The target was a Rap1a immunity protein domain-containing protein from Alphaproteobacteria.

Target sequence: MEGRDRYTYVAGIVEGLAHARFVKDAKDTQGRACIYTWFYNDKATIQKIYEAFERYPGTLPGAIVGALAATKCGV

Starting nanobody, numbered sequentially along the chain: EVQLVESGGGLVQPGGSLRLSCAASDYLSRFLSMGWYRQAPGKGREFVAAILLGDLEDYADSVKGRFTISRDNSKNTVYLQMNSLRAEDTAVYYCAAVSLGRGFRFYWGQGTQVTVSS

A model of the two together, with the target as the first chain:
């Protein structure tokens, strides 16, 4: 998975995580907003995600992205 | 079962410094991330700082330039050096770690109180 397709794949995971967080928080928007800010407004985030994929090749991508989002935004 | 034990909290005056320690019961290399969160009275827990992927540092904007996260792998310990402390830094500081498996697990310490007051 290369370039633009790799980014779109990760963005899809992040959008799913953000929506799940919104539902979990009973429509409170703070956690969802943190995930959006973490992914879209911090240019370093995508690079950290790609590095994590390389370091954990046997781990499901959703678990990796979820763990990084949880580190920044709690659960 | 992972245990995290914080120490080093206390009472300091504004402008002062403290160093927090978090000793883990397992090798630091087993964690995707390890770091610090804080909770002031009447507020939710907020992110302070973390070490990701063994060596990447991340900080909340409110602490950048004043706080430094570090680790000592031989002691399974993560540190938070807090300089130029302000009253708004008053909180319980929690060590936390995230490990990967089939999903991920979040581990919390018991917390250590930091009070910044004249």
């Amino acid at each position: 998975m290369e370039g633009r397709d790799r980014y779109t794949y990760v963005a899809g995971i992040v959008e799913g995580l953000a929506h799940a967080r919104f539902v979990k928080d009973a429509k409170d928007t703070q956690g969802r907003a943190c995930i959006y800010t973490w992914f879209y407004n911090d240019k370093a985030t995508i690079q950290k995600i790609y590095e994590a994929f390389e370091r954990y090749p046997g781990t499901l991508p959703g678990a990796i992205v979820g763990a990084l989002a949880a580190t920044k935004c709690g659960v | 079962e992972v245990q995290l034990v914080e120490s080093g909290g206390g009472l300091v005056q504004p402008g002062g410094s403290l160093r927090l320690s978090c000793a883990a019961s397992d090798y630091l290399s087993r964690f995707l991330s390890m770091g610090w969160y804080r909770q002031a009275p009447g507020k939710g827990r907020e992110f302070v700082a973390a070490i990701l992927l063994g060596d990447l540092e991340d900080y909340a904007d409110s602490v950048k330039g004043r706080f430094t996260i570090s680790r000592d792998n031989s002691k399974n310990t993560v540190y938070l050096q807090m300089n130029s402390l302000r009253a708004e830094d008053t909180a319980v500081y929690y060590c936390a770690a995230v490990s990967l498996g089939r999903g991920f697990r979040f581990y919390w310490g018991q917390g250590t109180q930091v009070t910044v007051s004249s």

All structures and effects on binding described here were predicted computationally, not measured in a laboratory.

## Step 1: S99R

Per the model, S99R in CDR3 moved binding upward relative to the starting design. Neither side chain held a steady contact with the target, so the benefit was probably indirect. Binder Y37, in the framework, gained packing and a backbone hydrogen bond with target G74, and binder L100 reached target A63, while binder L52 left target T71. This variant became the parent, the design on which further edits were made.

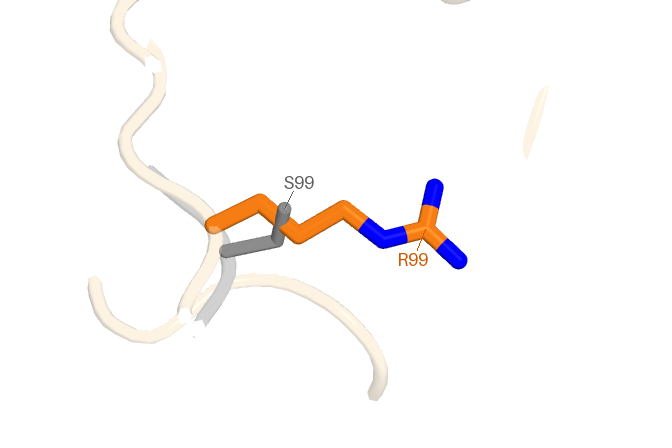
S99R, with the old side chain gray and the new one orange; target residues, blue in other close-ups, are too distant to appear. Only one of the repeated predictions is pictured each time, with dashes for its possible hydrogen bonds; a bond that most other predictions lack is treated as absent in the text.

## Step 2: D58R/G103Y

D58R/G103Y left the nanobody a far weaker predicted binder than the parent and was discarded. In CDR2, D58 had formed a salt bridge with target K72 while lying near the acidic D42. Arginine paired with D42 instead, but faced the positive charges of target K48 and K72. Binder residue 103 only grazed target A63 before and after. Repulsion from the lysines was a plausible cause, although the two edits were not separated.

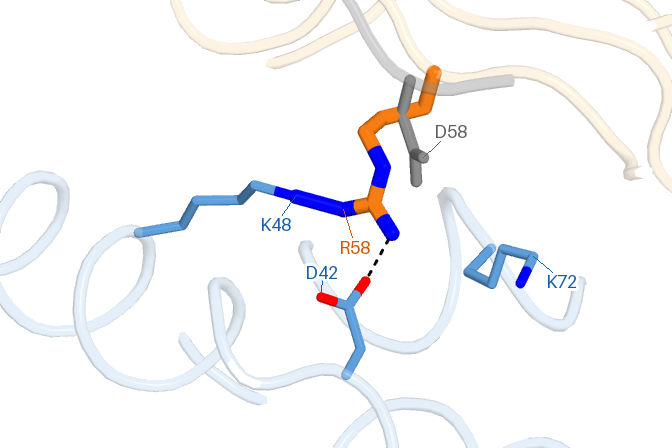
D58R with target D42, K48 and K72.

## Step 3: F104I

The F104I variant likely bound far more loosely than the parent and was dropped. The CDR3 phenylalanine had covered target G66, A67, A70 and V75, whereas isoleucine reached only G66 and A70. Binder Y37 also lost hydrogen bonds to the target backbone at A70 and G74. Small residues leave a helix face shallow, which may suit a broad ring better than a branched chain.

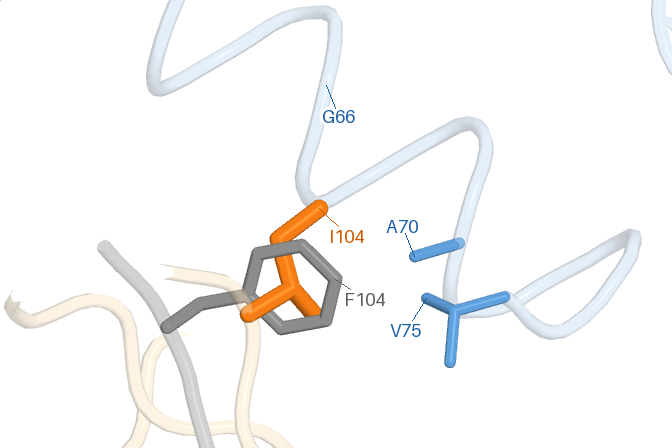
F104I with target G66, A70 and V75, the old binder overlaid on the new pose.

## Step 4: L53F

Our model estimated that L53F made little difference to binding. Leucine at this CDR2 position lay against target E51, A52 and R55, and phenylalanine extended the contact to Y56 and L68. Binder L32 meanwhile lost its contact with target Y56, possibly offsetting the gain. The parent kept leucine.

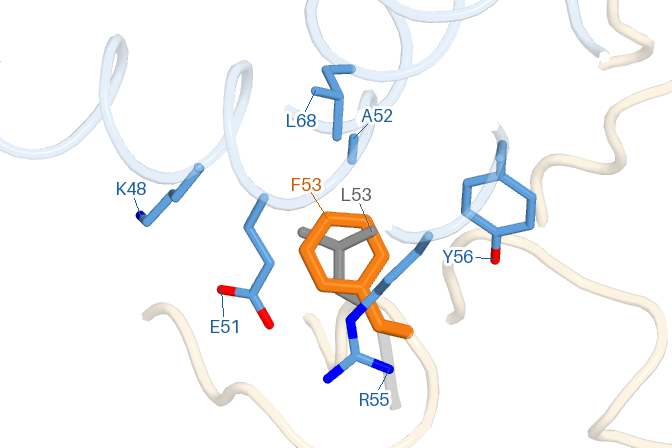
L53F with target K48, E51, A52, R55, Y56 and L68.

## Step 5: L100Y

After L100Y, predicted binding fell sharply relative to the parent. The CDR3 leucine had nestled among target Y56, T59, A63 and I64, but tyrosine found no lasting contact. The pose shifted, and binder L32 parted from target Y56 and L68. The larger, more rigid side chain apparently did not fit this site, and the edit was rejected.

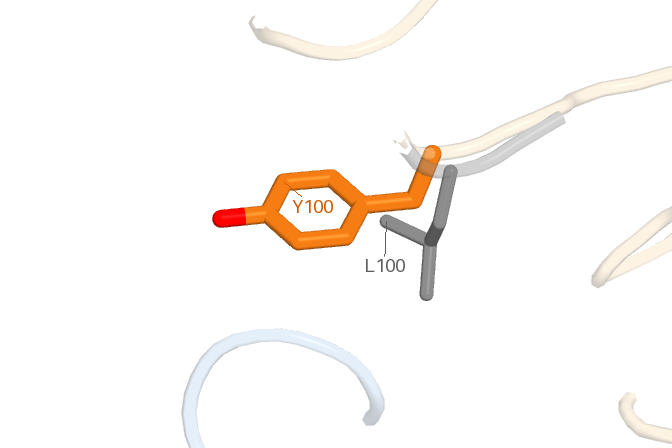
L100Y, the old binder overlaid on the new pose, with no target residue near enough to draw.

## Step 6: G103S/F104Y

G103S/F104Y gave a binder predicted to be about as good as the parent. Serine, like glycine, merely brushed target A63. Tyrosine preserved the packing against target G66, A67 and A70 while losing V75, consistent with the ring being the useful feature at binder position 104. Neither edit was carried forward.

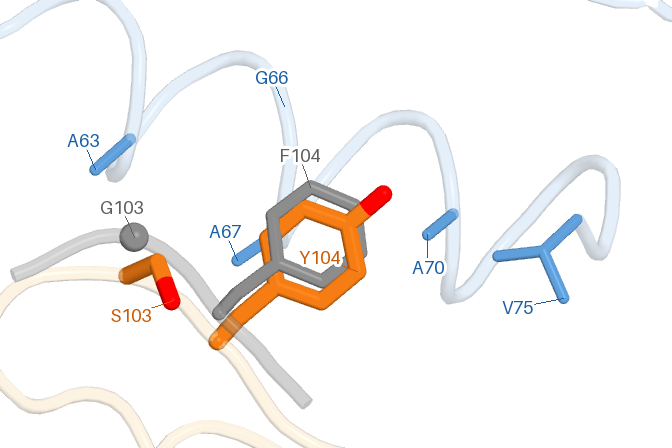
G103S/F104Y with target A63, G66, A67, A70 and V75.

## Step 7: L52I

With L52I, computed binding was on par with the parent. Leucine in CDR2 had touched target K48, and isoleucine touched target T71 instead. Trading one small contact for another seemed to matter little, and the parent was retained.

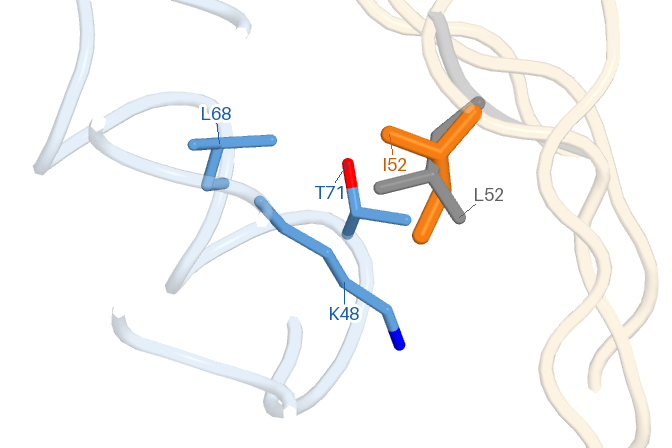
L52I with target K48, L68 and T71.

## Step 8: F106Y

The model estimated that F106Y diminished binding. Both rings lay against target A70, G74 and V75, although binder Y37 stopped packing against G74. The added hydroxyl may have disturbed this region, where CDR3 and the framework met the end of the target chain, but the edited residue's own contacts did not explain the loss. Phenylalanine was kept.

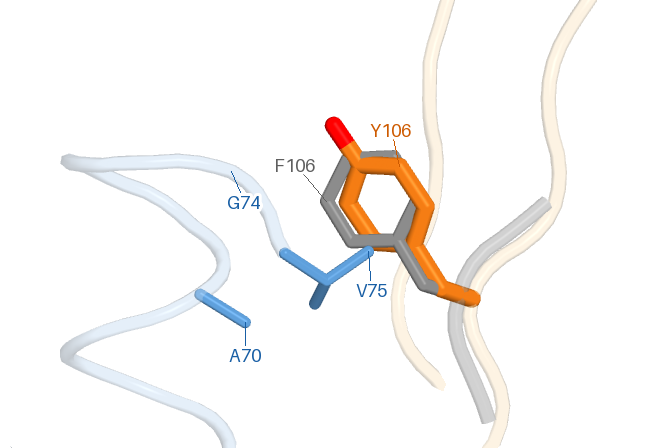
F106Y with target A70, G74 and V75.

## Step 9: A50S

Modelled binding moved downward after A50S. Alanine and serine at this CDR2 position both made only marginal contact with target T71. Elsewhere, binder L53 lost target A52 and binder L100 lost target A63, while binder L52 gained T71. These scattered changes offered no clear mechanism, and the edit was set aside.

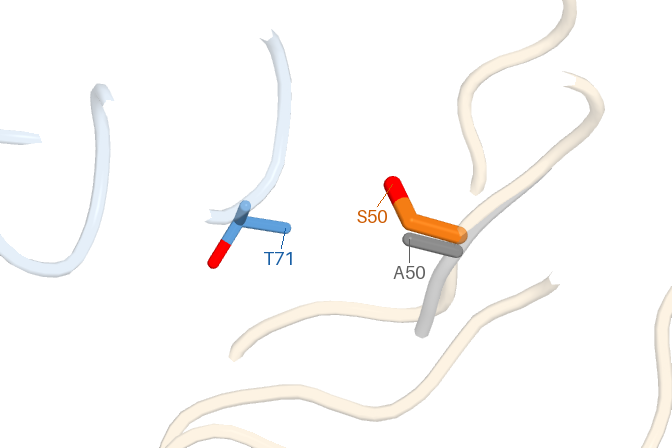
A50S with target T71.

## Step 10: L100W

L100W left the design a much weaker binder in the prediction and was not adopted. Tryptophan gave up leucine's packing against target Y56, T59 and I64 and only skimmed A63. Binder Y37 also lost backbone hydrogen bonds to target A70 and G74. Together with L100Y, this suggested a site that accommodates a compact aliphatic side chain but not a bulky ring.

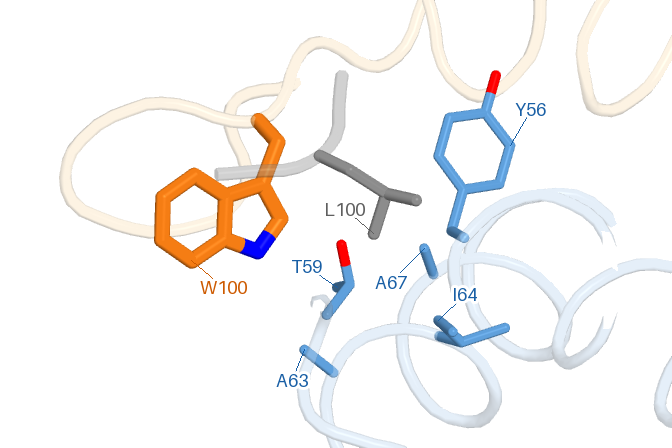
L100W with target Y56, T59, A63, I64 and A67.

## Step 11: L53Y/L56Y

The L53Y/L56Y variant was predicted to bind more tightly than the parent, which it replaced. Binder L53 had offered only packing, against target E51, A52 and R55. Y53 lay against target A52, R55 and Y56 and hydrogen-bonded to the backbone of K48 and A52. Binder L56 had scarcely reached target K48 and E51, whereas the tyrosine replacing it rested on K48 and hydrogen-bonded to E51. Tyrosine combines a packing surface with a polar tip, which plausibly suited this charged helix, though the step could not apportion the gain between the edits.

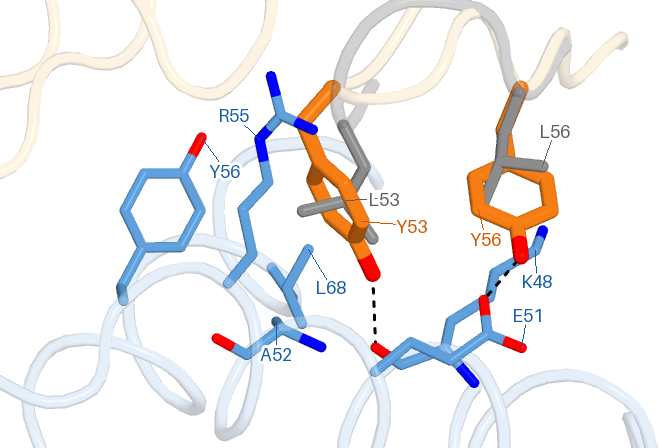
Binder L53Y/L56Y with target K48, E51, A52, R55, Y56 and L68.

## Step 12: G54N

Our model estimated that G54N boosted binding over the new parent. Glycine had made no persistent contact, while asparagine hydrogen-bonded to target E51. Binder D58 also gained a salt bridge with target K48, although binder Y53 lost its bond to that residue's backbone. A neutral amide can donate a hydrogen bond to a carboxylate without adding charge near target R55, which may explain the benefit. The edit joined the parent.

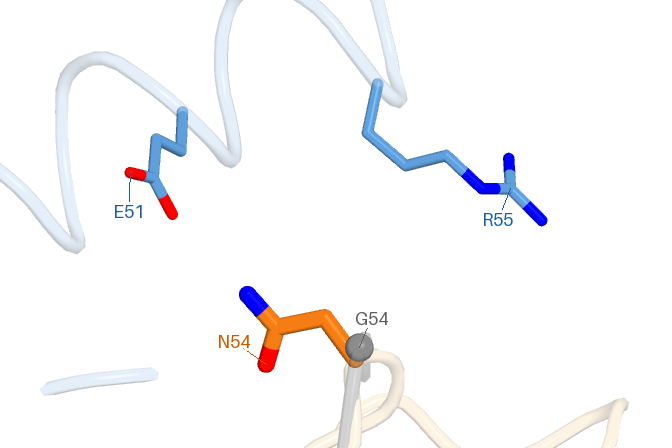
G54N with target E51 and R55.

## Step 13: Y53W

Per the model, Y53W moved binding neither clearly up nor down. Tryptophan lost the hydrogen bond to the backbone of target A52, but kept the packing against target A52, R55 and Y56 and added E51. Its wider surface may have compensated for the missing bond. Tyrosine remained in the parent.

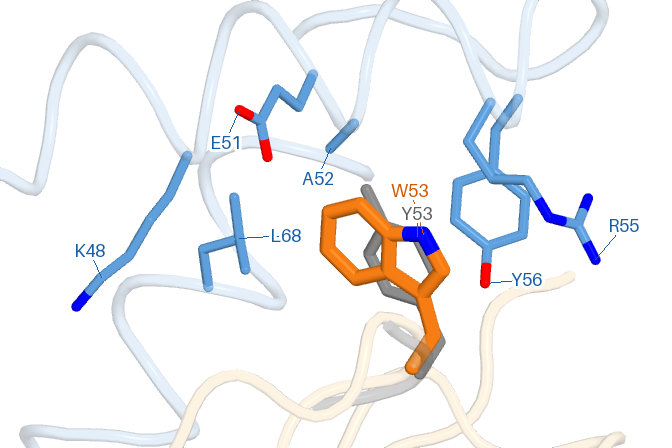
Y53W with target K48, E51, A52, R55, Y56 and L68.

## Step 14: F104Y

F104Y on its own left predicted binding about equal to that of the parent, which was retained. As in step 6, the ring still covered target G66, A67 and A70 but no longer met V75. That last contact therefore appeared dispensable, and the hydroxyl seemed better tolerated here than at binder position 106.

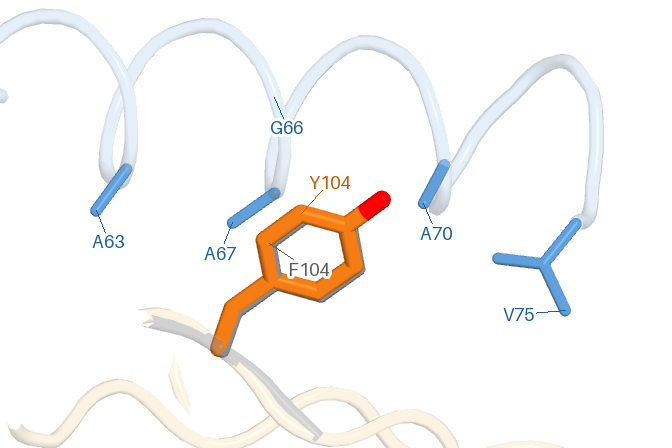
F104Y with target A63, G66, A67, A70 and V75.

## Step 15: L100N/F106L

The L100N/F106L variant was expected to bind far more loosely than the parent and was discarded. At binder position 100, asparagine kept target Y56 but lost T59 and I64. At position 106, leucine kept target G74 and V75 but lost A70. Binder L32 also separated from target Y56. Both edits removed nonpolar surface, so either or both could have been responsible.

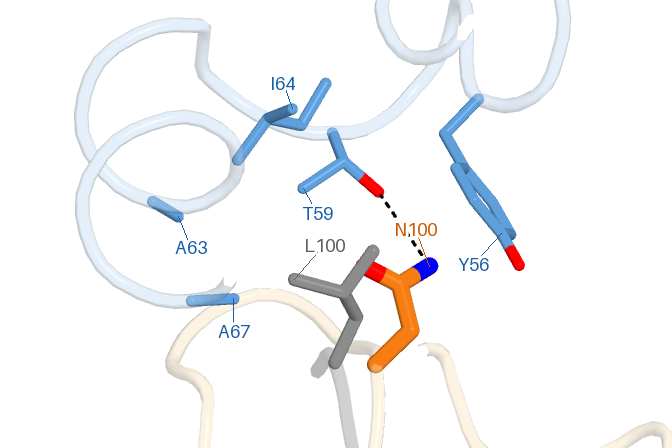
L100N with target Y56, T59, A63, I64 and A67.

## Step 16: Y53L

The model estimated that Y53L, which restored the starting residue, greatly diminished binding. Leucine lost the hydrogen bond and packing at target A52 and only grazed target R55 and Y56. Binder Y37 also lost a backbone hydrogen bond to target C73. The reversion indicated that Y53 mattered in its own right in this parent, perhaps through its reach and polar tip together, and tyrosine was kept.

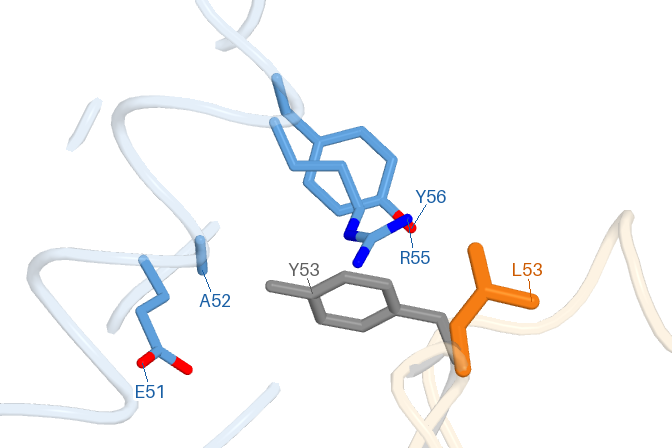
Y53L with target E51, A52, R55 and Y56.

## The resulting design

The best design carried L53Y/G54N/L56Y/S99R. It was predicted to bind far better than the starting nanobody, and its interface was modelled with confidence.

Final sequence: EVQLVESGGGLVQPGGSLRLSCAASDYLSRFLSMGWYRQAPGKGREFVAAILYNDYEDYADSVKGRFTISRDNSKNTVYLQMNSLRAEDTAVYYCAAVRLGRGFRFYWGQGTQVTVSS

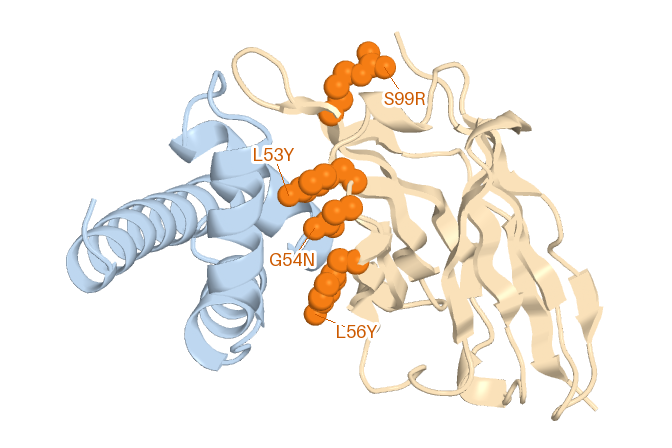
The final complex, with the target pale blue, the binder pale orange and the side chains that differ from the start as orange spheres.

The predictions favored a binder whose CDR3 supplied closely fitted nonpolar packing. This meant leucine at position 100 against target Y56, T59 and I64, phenylalanine or tyrosine at 104 over target G66, A67 and A70, and phenylalanine at 106 beside target A70, G74 and V75. Arginine was preferred to serine at 99, without a direct contact to explain it.

In CDR2, the predictions favored aromatic packing combined with polar contacts: tyrosine or tryptophan at 53, asparagine at 54 facing target E51, and possibly tyrosine at 56, which was never tested alone. Binder D58 paired with target K48 and K72. Binder L32, F47 and V98 added packing, while S33 hydrogen-bonded to target T71 and Y37 to the target backbone from A70 to G74, although none of these five was varied.

The changes to avoid, according to the predictions, were bulky rings at binder position 100, isoleucine at 104, a return to leucine at 53, and added hydroxyls at 50 or 106. Positive charge at 58, tyrosine at 103, asparagine at 100 and leucine at 106 were also suspect, but only on the evidence of paired edits.